Editing a minibinder against a DNA-packaging protein

The target is a DNA-packaging protein, with this sequence: MAADTTTLTEKMRAALRISSTSEKITEEINDCIAACKMDLQDVGVKKLDETDALIIRAITLYCKAEFGYSDKSEQFWKSYECLKTHLSLSSEYTGGETPDSTDDEVNEEDIKNLFG

The starting binder is: MSLEERFRRQFAAQAKVFAAASPEERRRLRRLFGKENRRYIRELRQQPDAKAIADRLLAAGKNYDPPAPGFEEALERRLQ

This is the structural model for those sequences.
């Protein structure tokens, strides 16, 4: 098998500086990784290799934004959204196509209410 | 204002709402913002300069706030 057996979960644990190996914390990390992959798939990203540097970076930024209780979580989320958009516009990561089948209309009144 | 600039302002507004939300609320917000952003991505893809926009968005992710000196280096060290 491949010599690199470090899981994405362990890479995220190190990036988040979480020393605990509790099952609950591990489960939260795994849920965060899965949510990020779904978000990328929703915008057409097909190349989700866990060894790809930009995919790892995207998941790292997403997880740091989710777990961030600091002033930096806003910056991580902004960076993630920019990277996600870059990936979704990159033919290497999308194969030159985007999924349009689930482009639901956004309720703009809900968006406006969230921002005030 | 350009579509690209509106998209960046959209990201900043989303980020503030998301950062202030409870973990329970974040799932709903992610779905809502995801639908909105997917629509914007489709519009960006139709632009004649979509590739240049994509490249600028990658760069903007590193500099969308005036970073403290050394912020990008510190972030990259954390992301190793």
């Amino acid at each position: 098998m491949a010599a690199d057996t470090t899981t994405l979960t362990e890479k995220m644990r190190a990036a988040l500086r979480i020393s605990s190996t509790s099952e609950k914390i591990t489960e939260e990390i795994n849920d965060c990784i899965a949510a990020c992959k779904m978000d990328l798939q929703d915008v057409g990203v097909k190349k989700l290799d866990e060894t790809d540097a930009l995919i790892i970076r995207a998941i790292t930024l997403y997880c740091k934004a989710e777990f961030g209780y600091s002033d930096k979580s806003e910056q991580f989320w902004k960076s993630y959204e920019c990277l996600k958009t870059h990936l979704s516009l990159s033919s290497e990561y999308t194969g030159g196509e985007t999924p349009d089948s689930t482009d639901d209309e956004v309720n703009e009144e809900d968006i406006k209410n969230l921002f005030g | 204002m350009s579509l690209e600039e509106r998209f960046r302002r959209q990201f900043a507004a989303q980020a503030k709402v998301f950062a202030a939300a409870s973990p329970e609320e974040r799932r709903r917000l992610r779905r809502l913002f995801g639908k909105e952003n997917r629509r914007y991505i489709r519009e960006l893809r139709q632009q004649p300069d979509a590739k240049a926009i994509a490249d600028r968005l990658l760069a903007a992710g590193k500099n969308y706030d005036p970073p403290a000196p050394g912020f990008e280096e510190a972030l990259e060290r954390r992301l190793q």

Nothing here is measured in a lab: the structures and the effect of each edit are all computer predictions.

Round 1 makes K35->R, R38->V and I41->W in the binder's second helix. K35 rests against target D104, R38 against target D42 and V43, and I41 against target V43, T85 and S88. The variant is predicted to bind worse, so the starting design remains the running best. No reliable pose emerges, leaving no contacts to explain the loss, though tryptophan may be too bulky for the isoleucine's space.

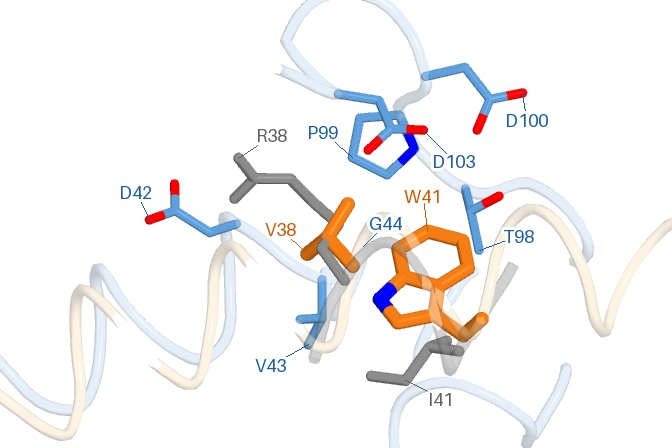
I41->W and R38->V on the earlier pose near target D42, V43 and T98, with old side chains gray, new ones orange and target residues blue. In every panel, a dashed line is a polar contact in that particular model; the discussion ignores those that don't recur across predictions.

Round 2 tries F7->M, Q14->Y, R42->Q and D65->L. F7 has no steady partner, Q14 touches target F115, and R42 and D65 graze target D100 and Q75, respectively. Expected affinity is about the same, and the edits are dropped. In a shifted pose, M7 meets target T85 and L65 meets target R57 and L61, while Y14 loses its contact. Gains and losses may cancel.

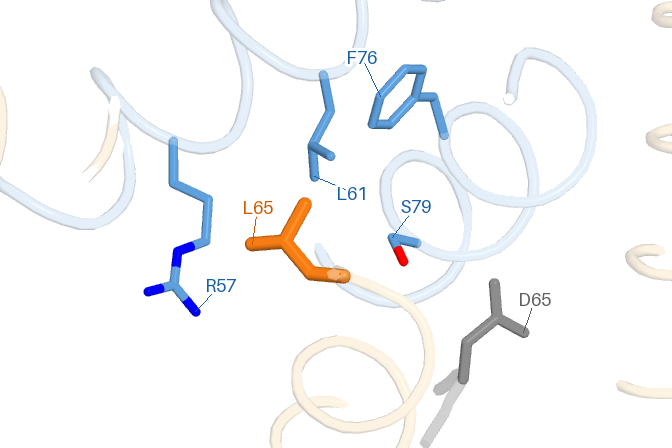
D65->L with target R57, L61, F76 and S79.

Round 3 makes one edit, L57->F, in the third helix, where the leucine touches target T85. It is expected to enhance affinity greatly, and this becomes the running best. The ring spans target C82, T85 and H86, the pose shifts, and binder I53 reaches target L89. The broader side chain probably helps this version of the binder settle against the target helix.

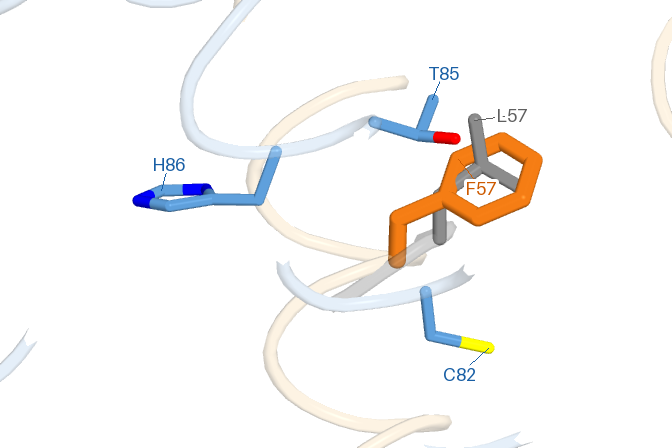
L57->F with target C82, T85 and H86.

Round 4 combines Q10->E, F11->L and A54->G. In the first helix, Q10 has no steady contact and F11 lies across target W77, K78, E81 and C82. A54 touches target L89, and its backbone hydrogen-bonds to target H86. The design ranks higher, and all three edits carry forward. L11 touches only target E81, G54 keeps just the backbone bond, and E10 stays free. Smaller side chains may let the helices sit more comfortably, but the contacts don't clearly explain the gain.

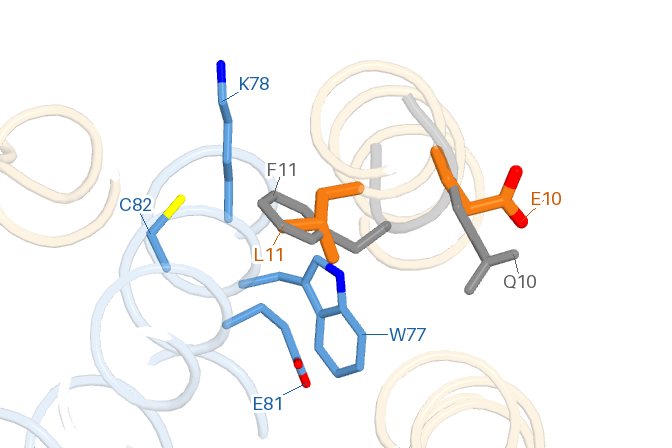
F11->L and Q10->E with target W77, K78, E81 and C82.

Round 5 tries A50->Q, F57->L and D65->E. A50 brushes target L89, and F57 covers target C82 and T85. D65, in a loop, forms salt bridges with target K64 and K72 and touches target F76. The result is expected to be a far weaker binder and is discarded. It cannot be placed confidently on the target, and no single edit can be blamed.

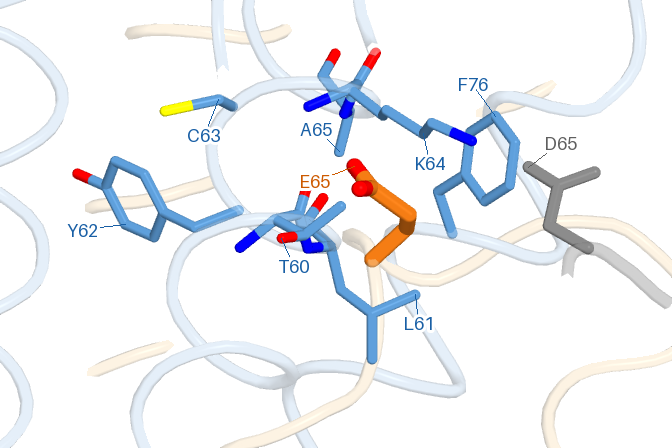
D65->E on the earlier pose, near target L61, K64 and F76.

Round 6 brings A12->R, N63->D, D65->A and A68->D. A12 has no steady partner, N63 hydrogen-bonds to target R57, D65 pairs with target K64 and K72, and A68 grazes target I56 and R57. This design is predicted to bind better and becomes the running best. D68 takes over the salt bridge to target K64, the backbone of A65 bonds to target R57, R12 leans on target K78, and D63 lets go. Moving the negative charge along the loop may suit these basic target residues, though no edit is isolated.

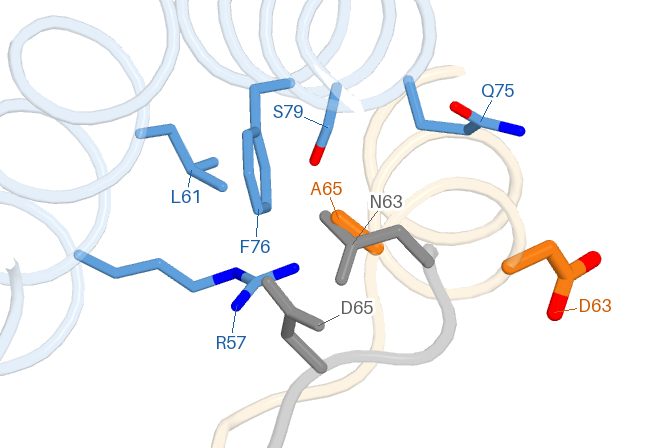
D65->A and N63->D with target R57, L61, Q75 and F76.

Round 7 makes P67->T in that loop, where the proline rests on target R57. The edit is expected to reduce affinity and is not kept. Threonine only skims the arginine, and binder E72 loses its salt bridge to it. Proline's rigidity probably holds the loop in a shape that supports both contacts.

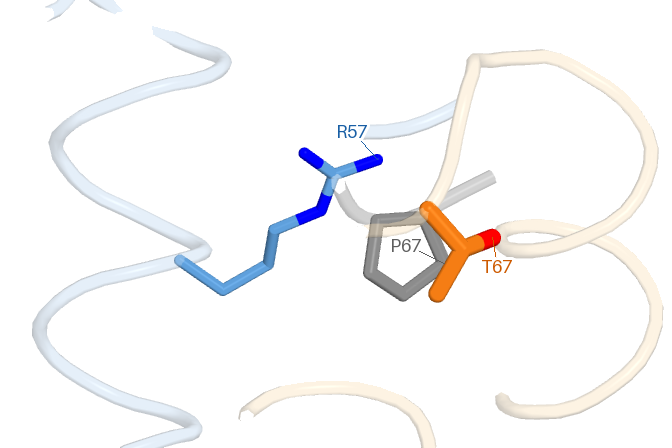
P67->T with target R57.

Round 8 tries F18->T, N37->L, L58->V and G61->A. F18 sits against target A65 and W77, N37 hydrogen-bonds to target E81, L58 touches target H86, and the backbone of G61 bonds to target S79. The variant ranks far lower and is dropped. T18 has no steady contact, L37 moves to target K84, and V58 and A61 meet target L54 in a shifted pose. Losing aromatic packing and hydrogen bonds together is a plausible cause.

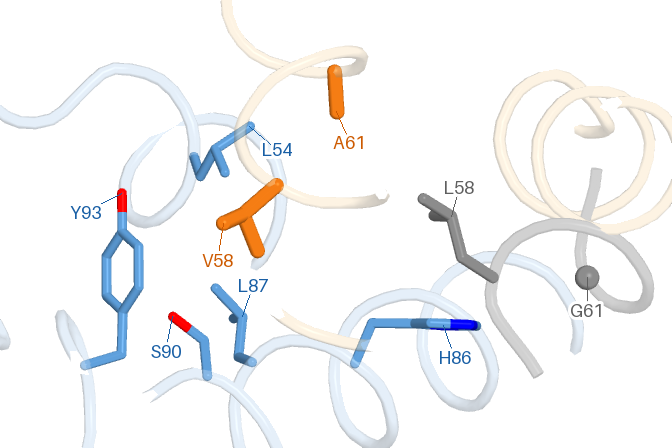
L58->V and G61->A with target L54, H86, S90 and Y93.

Round 9 makes F7->E, K16->I, R30->V and L79->K. F7 now touches target T85, K16 grazes target E74, and L79 lies on target A53. R30 bonds to the backbone of target Y62 and forms a salt bridge with target E66. Predicted binding is far worse, so the running best stands. There is no trustworthy pose to read, but adding charge at two hydrophobic contacts while removing a salt bridge could well be costly.

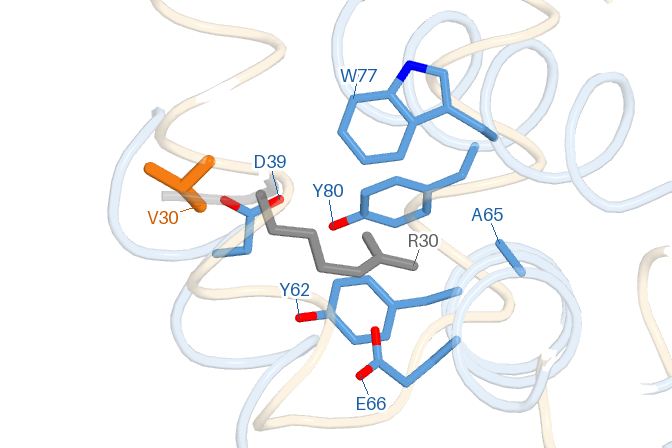
R30->V on the earlier pose, near target Y62, E66 and W77.

Round 10 tests F57->L alone, replacing the ring that covers target C82 and T85. It ranks about the same, and F57 stays. Leucine now reaches both residues, and binder R78 gains a salt bridge with target E92. The ring's advantage in round 3 apparently depends on context, and the edits adopted since may seat the helix well enough for either residue.

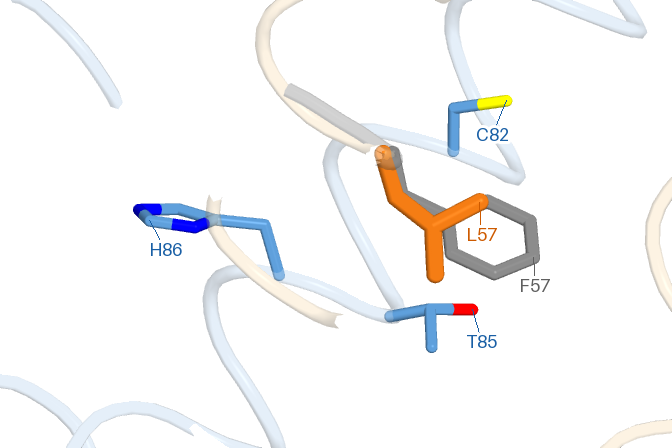
F57->L with target C82, T85 and H86.

Round 11 combines F7->Y, G54->A, F57->L and L79->A. F7 and F57 share target T85, G54 bonds to target H86, and L79 touches target A53. Little change in affinity is expected, and nothing is adopted. Y7 adds a hydrogen bond to target T85 and A54 adds packing against target H86 and L89. These may offset L57 losing target C82 and A79 losing its contact.

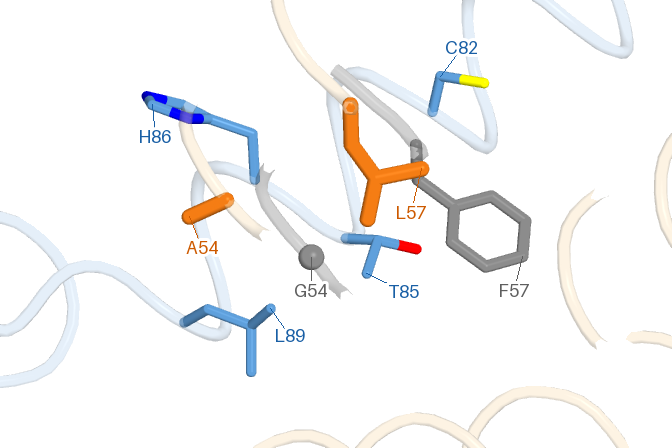
F57->L and G54->A with target C82, T85, H86 and L89.

Round 12 tries F7->D, A50->Q, L58->I and F71->W. F7 rests on target T85, A50 skims target L89, L58 meets target H86, and F71, in the fourth helix, meets target A15. The set is expected to reduce affinity sharply and is rejected. D7 has no steady contact, I58 and W71 both reach target L54, and G54 loses its backbone bond. The reshaped hydrophobic side chains may pull the binder out of its earlier alignment.

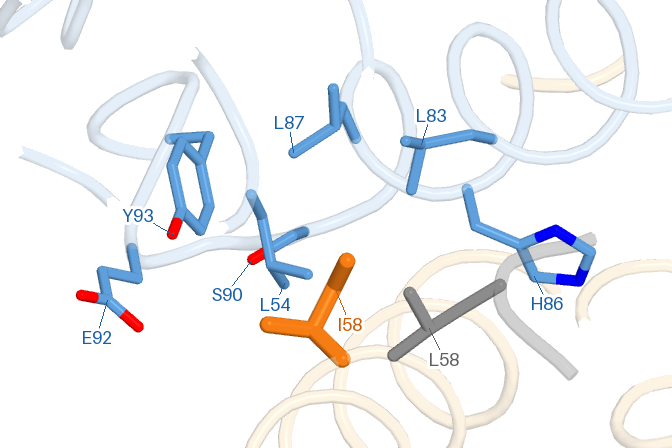
L58->I with target L54, H86, L87 and Y93.

Round 13 makes R45->Q, G54->L and A65->Y. R45 hydrogen-bonds to target S88 and the backbone of target V43, while the backbones of G54 and A65 bond to target H86 and R57, respectively. This is expected to be a much weaker binder and is set aside. Q45 loses the bond to target V43, and Y65 trades its backbone bond for packing. L54 gains contacts, but the extra bulk seems not to make up for the lost polar bonds.

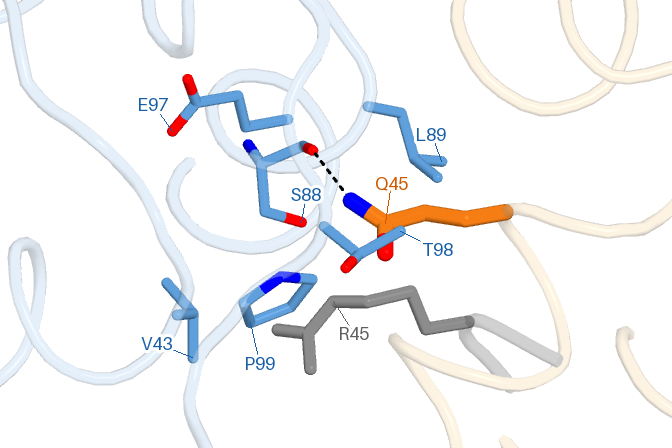
R45->Q with target V43, S88, L89 and P99.

Round 14 brings F18->I, R30->F and Q46->H. F18 touches target A65 and W77, R30 holds target Y62 and E66, and Q46 has no steady partner. The design ranks lower and is not kept. I18 and F30 both lie against target W77, and H46 stays free. Phenylalanine cannot supply arginine's salt bridge or hydrogen bond, which may matter, as may the binder loop's lost hold on target R57.

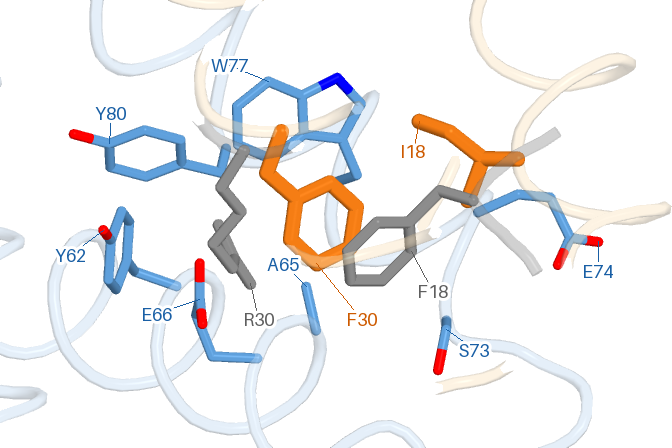
R30->F and F18->I with target Y62, E66, E74 and W77.

Round 15 makes F57->P, again at the contact with target C82 and T85. It is predicted to bind far worse, and F57 remains. Proline makes no steady contact, the pose shifts, and G61 loses its bond to target S79. Lacking a backbone NH, proline probably distorts the third helix, which leucine would not do.

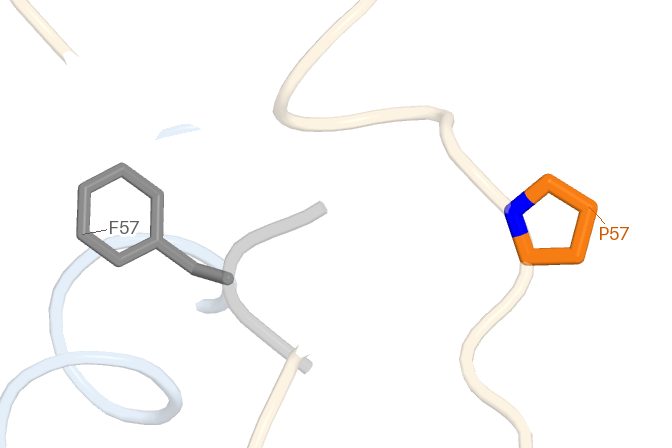
F57->P, with the old binder laid onto the new pose.

Round 16 tries F7->K, R38->P, A60->L and F71->G. F7, R38 and F71 rest on target T85, V43 and A15, respectively, and A60 brushes target C82. The variant ranks far lower and is discarded. Its pose is too uncertain to interpret, though proline and glycine both tend to destabilize helices.

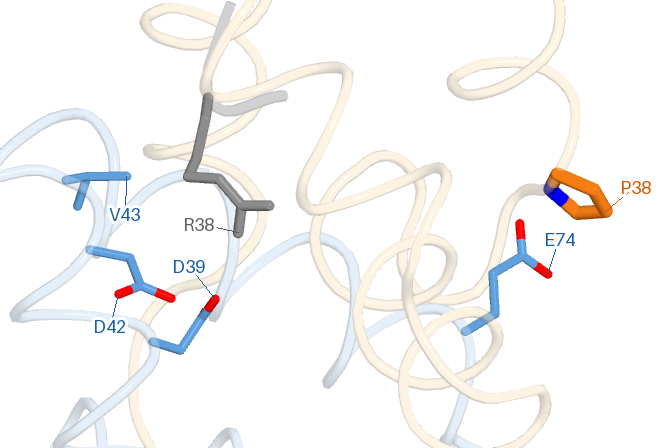
R38->P on the earlier pose, near target D39, D42 and V43.

Round 17 combines A15->M, R38->A and K62->Y. Binder A15 sits against target E74 and K78, R38 touches target V43, and K62 grazes target R57. The edits are expected to reduce affinity and are dropped. M15 keeps the same partners and Y62 leans on target R57, but A38 hardly reaches the target and the pose moves. Crowding at position 15 or lost reach at 38 could be responsible.

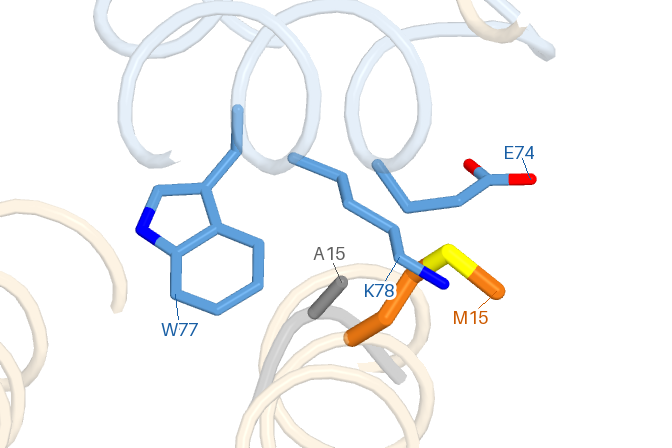
A15->M with target E74, W77 and K78.

Round 18 makes G54->A, F57->L, A65->D and D68->A. G54 bonds to target H86, F57 covers target C82 and T85, A65 bonds to target R57, and D68 pairs with target K64. A weaker binder is expected, so the running best holds. In a shifted pose, D65 pairs with target K72 and A68 touches target S70. Since the first two edits are tolerated in round 11, the loop edits are the likelier cause.

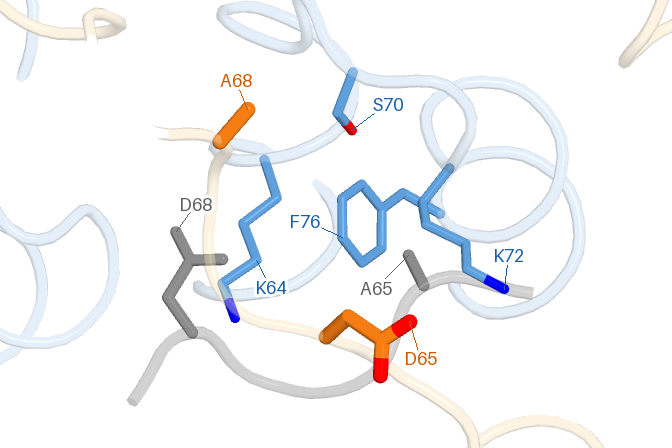
A65->D and D68->A with target K64, S70, K72 and F76.

Round 19 tests R30->L alone, at the second-helix arginine that bonds to target Y62 and E66. It is predicted to bind worse and is not adopted. Leucine still touches both residues and adds target W77, but makes neither the hydrogen bond nor the salt bridge. This suggests that hydrophobic packing cannot replace arginine's polar tip here.

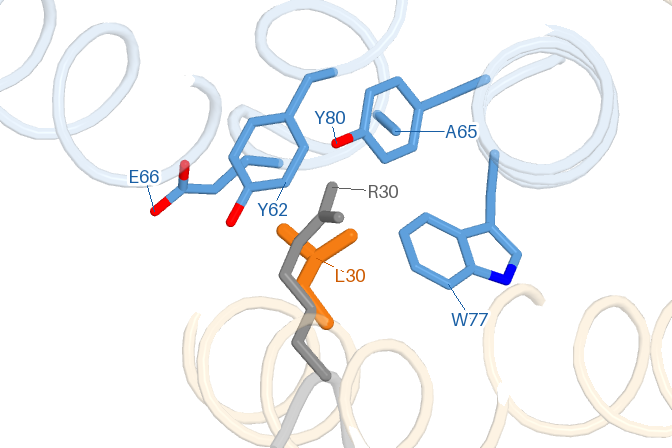
R30->L with target Y62, E66 and W77.

The overall best is the round 6 design, carrying Q10->E, F11->L, A12->R, A54->G, L57->F, N63->D, D65->A and A68->D. It is predicted to bind far better than the start, with a confidently modelled interface.

Its sequence is: MSLEERFRRELRAQAKVFAAASPEERRRLRRLFGKENRRYIRELRQQPDAKAIGDRFLAAGKDYAPPDPGFEEALERRLQ

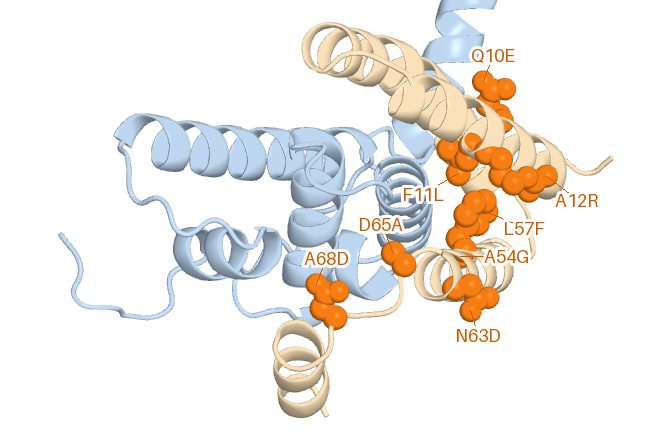
The final complex, with the target pale blue, the binder pale orange and side chains that differ from the start as orange spheres.

Against this target, the predictions favor hydrophobic side chains at binder positions 7, 41, 57 and 58, laid along target C82, T85 and H86, with F18 against target W77. Position 57 suits phenylalanine, though leucine does about as well in the final context. Small residues at 54 and 61 offer backbone hydrogen bonds to target H86 and S79.

Around that core, they favor arginine at binder position 30 for target Y62 and E66, and probably at 45 for target V43 and S88. Binder A65, P67, D68 and E72 together engage target R57 and K64 with a stiff loop and negative charge. They disfavor hydrophobic replacements for R30, losing P67, and proline within the contacting helices. Charge at position 7 and branching next to the backbone at 58 also look risky, though both appear only alongside other edits.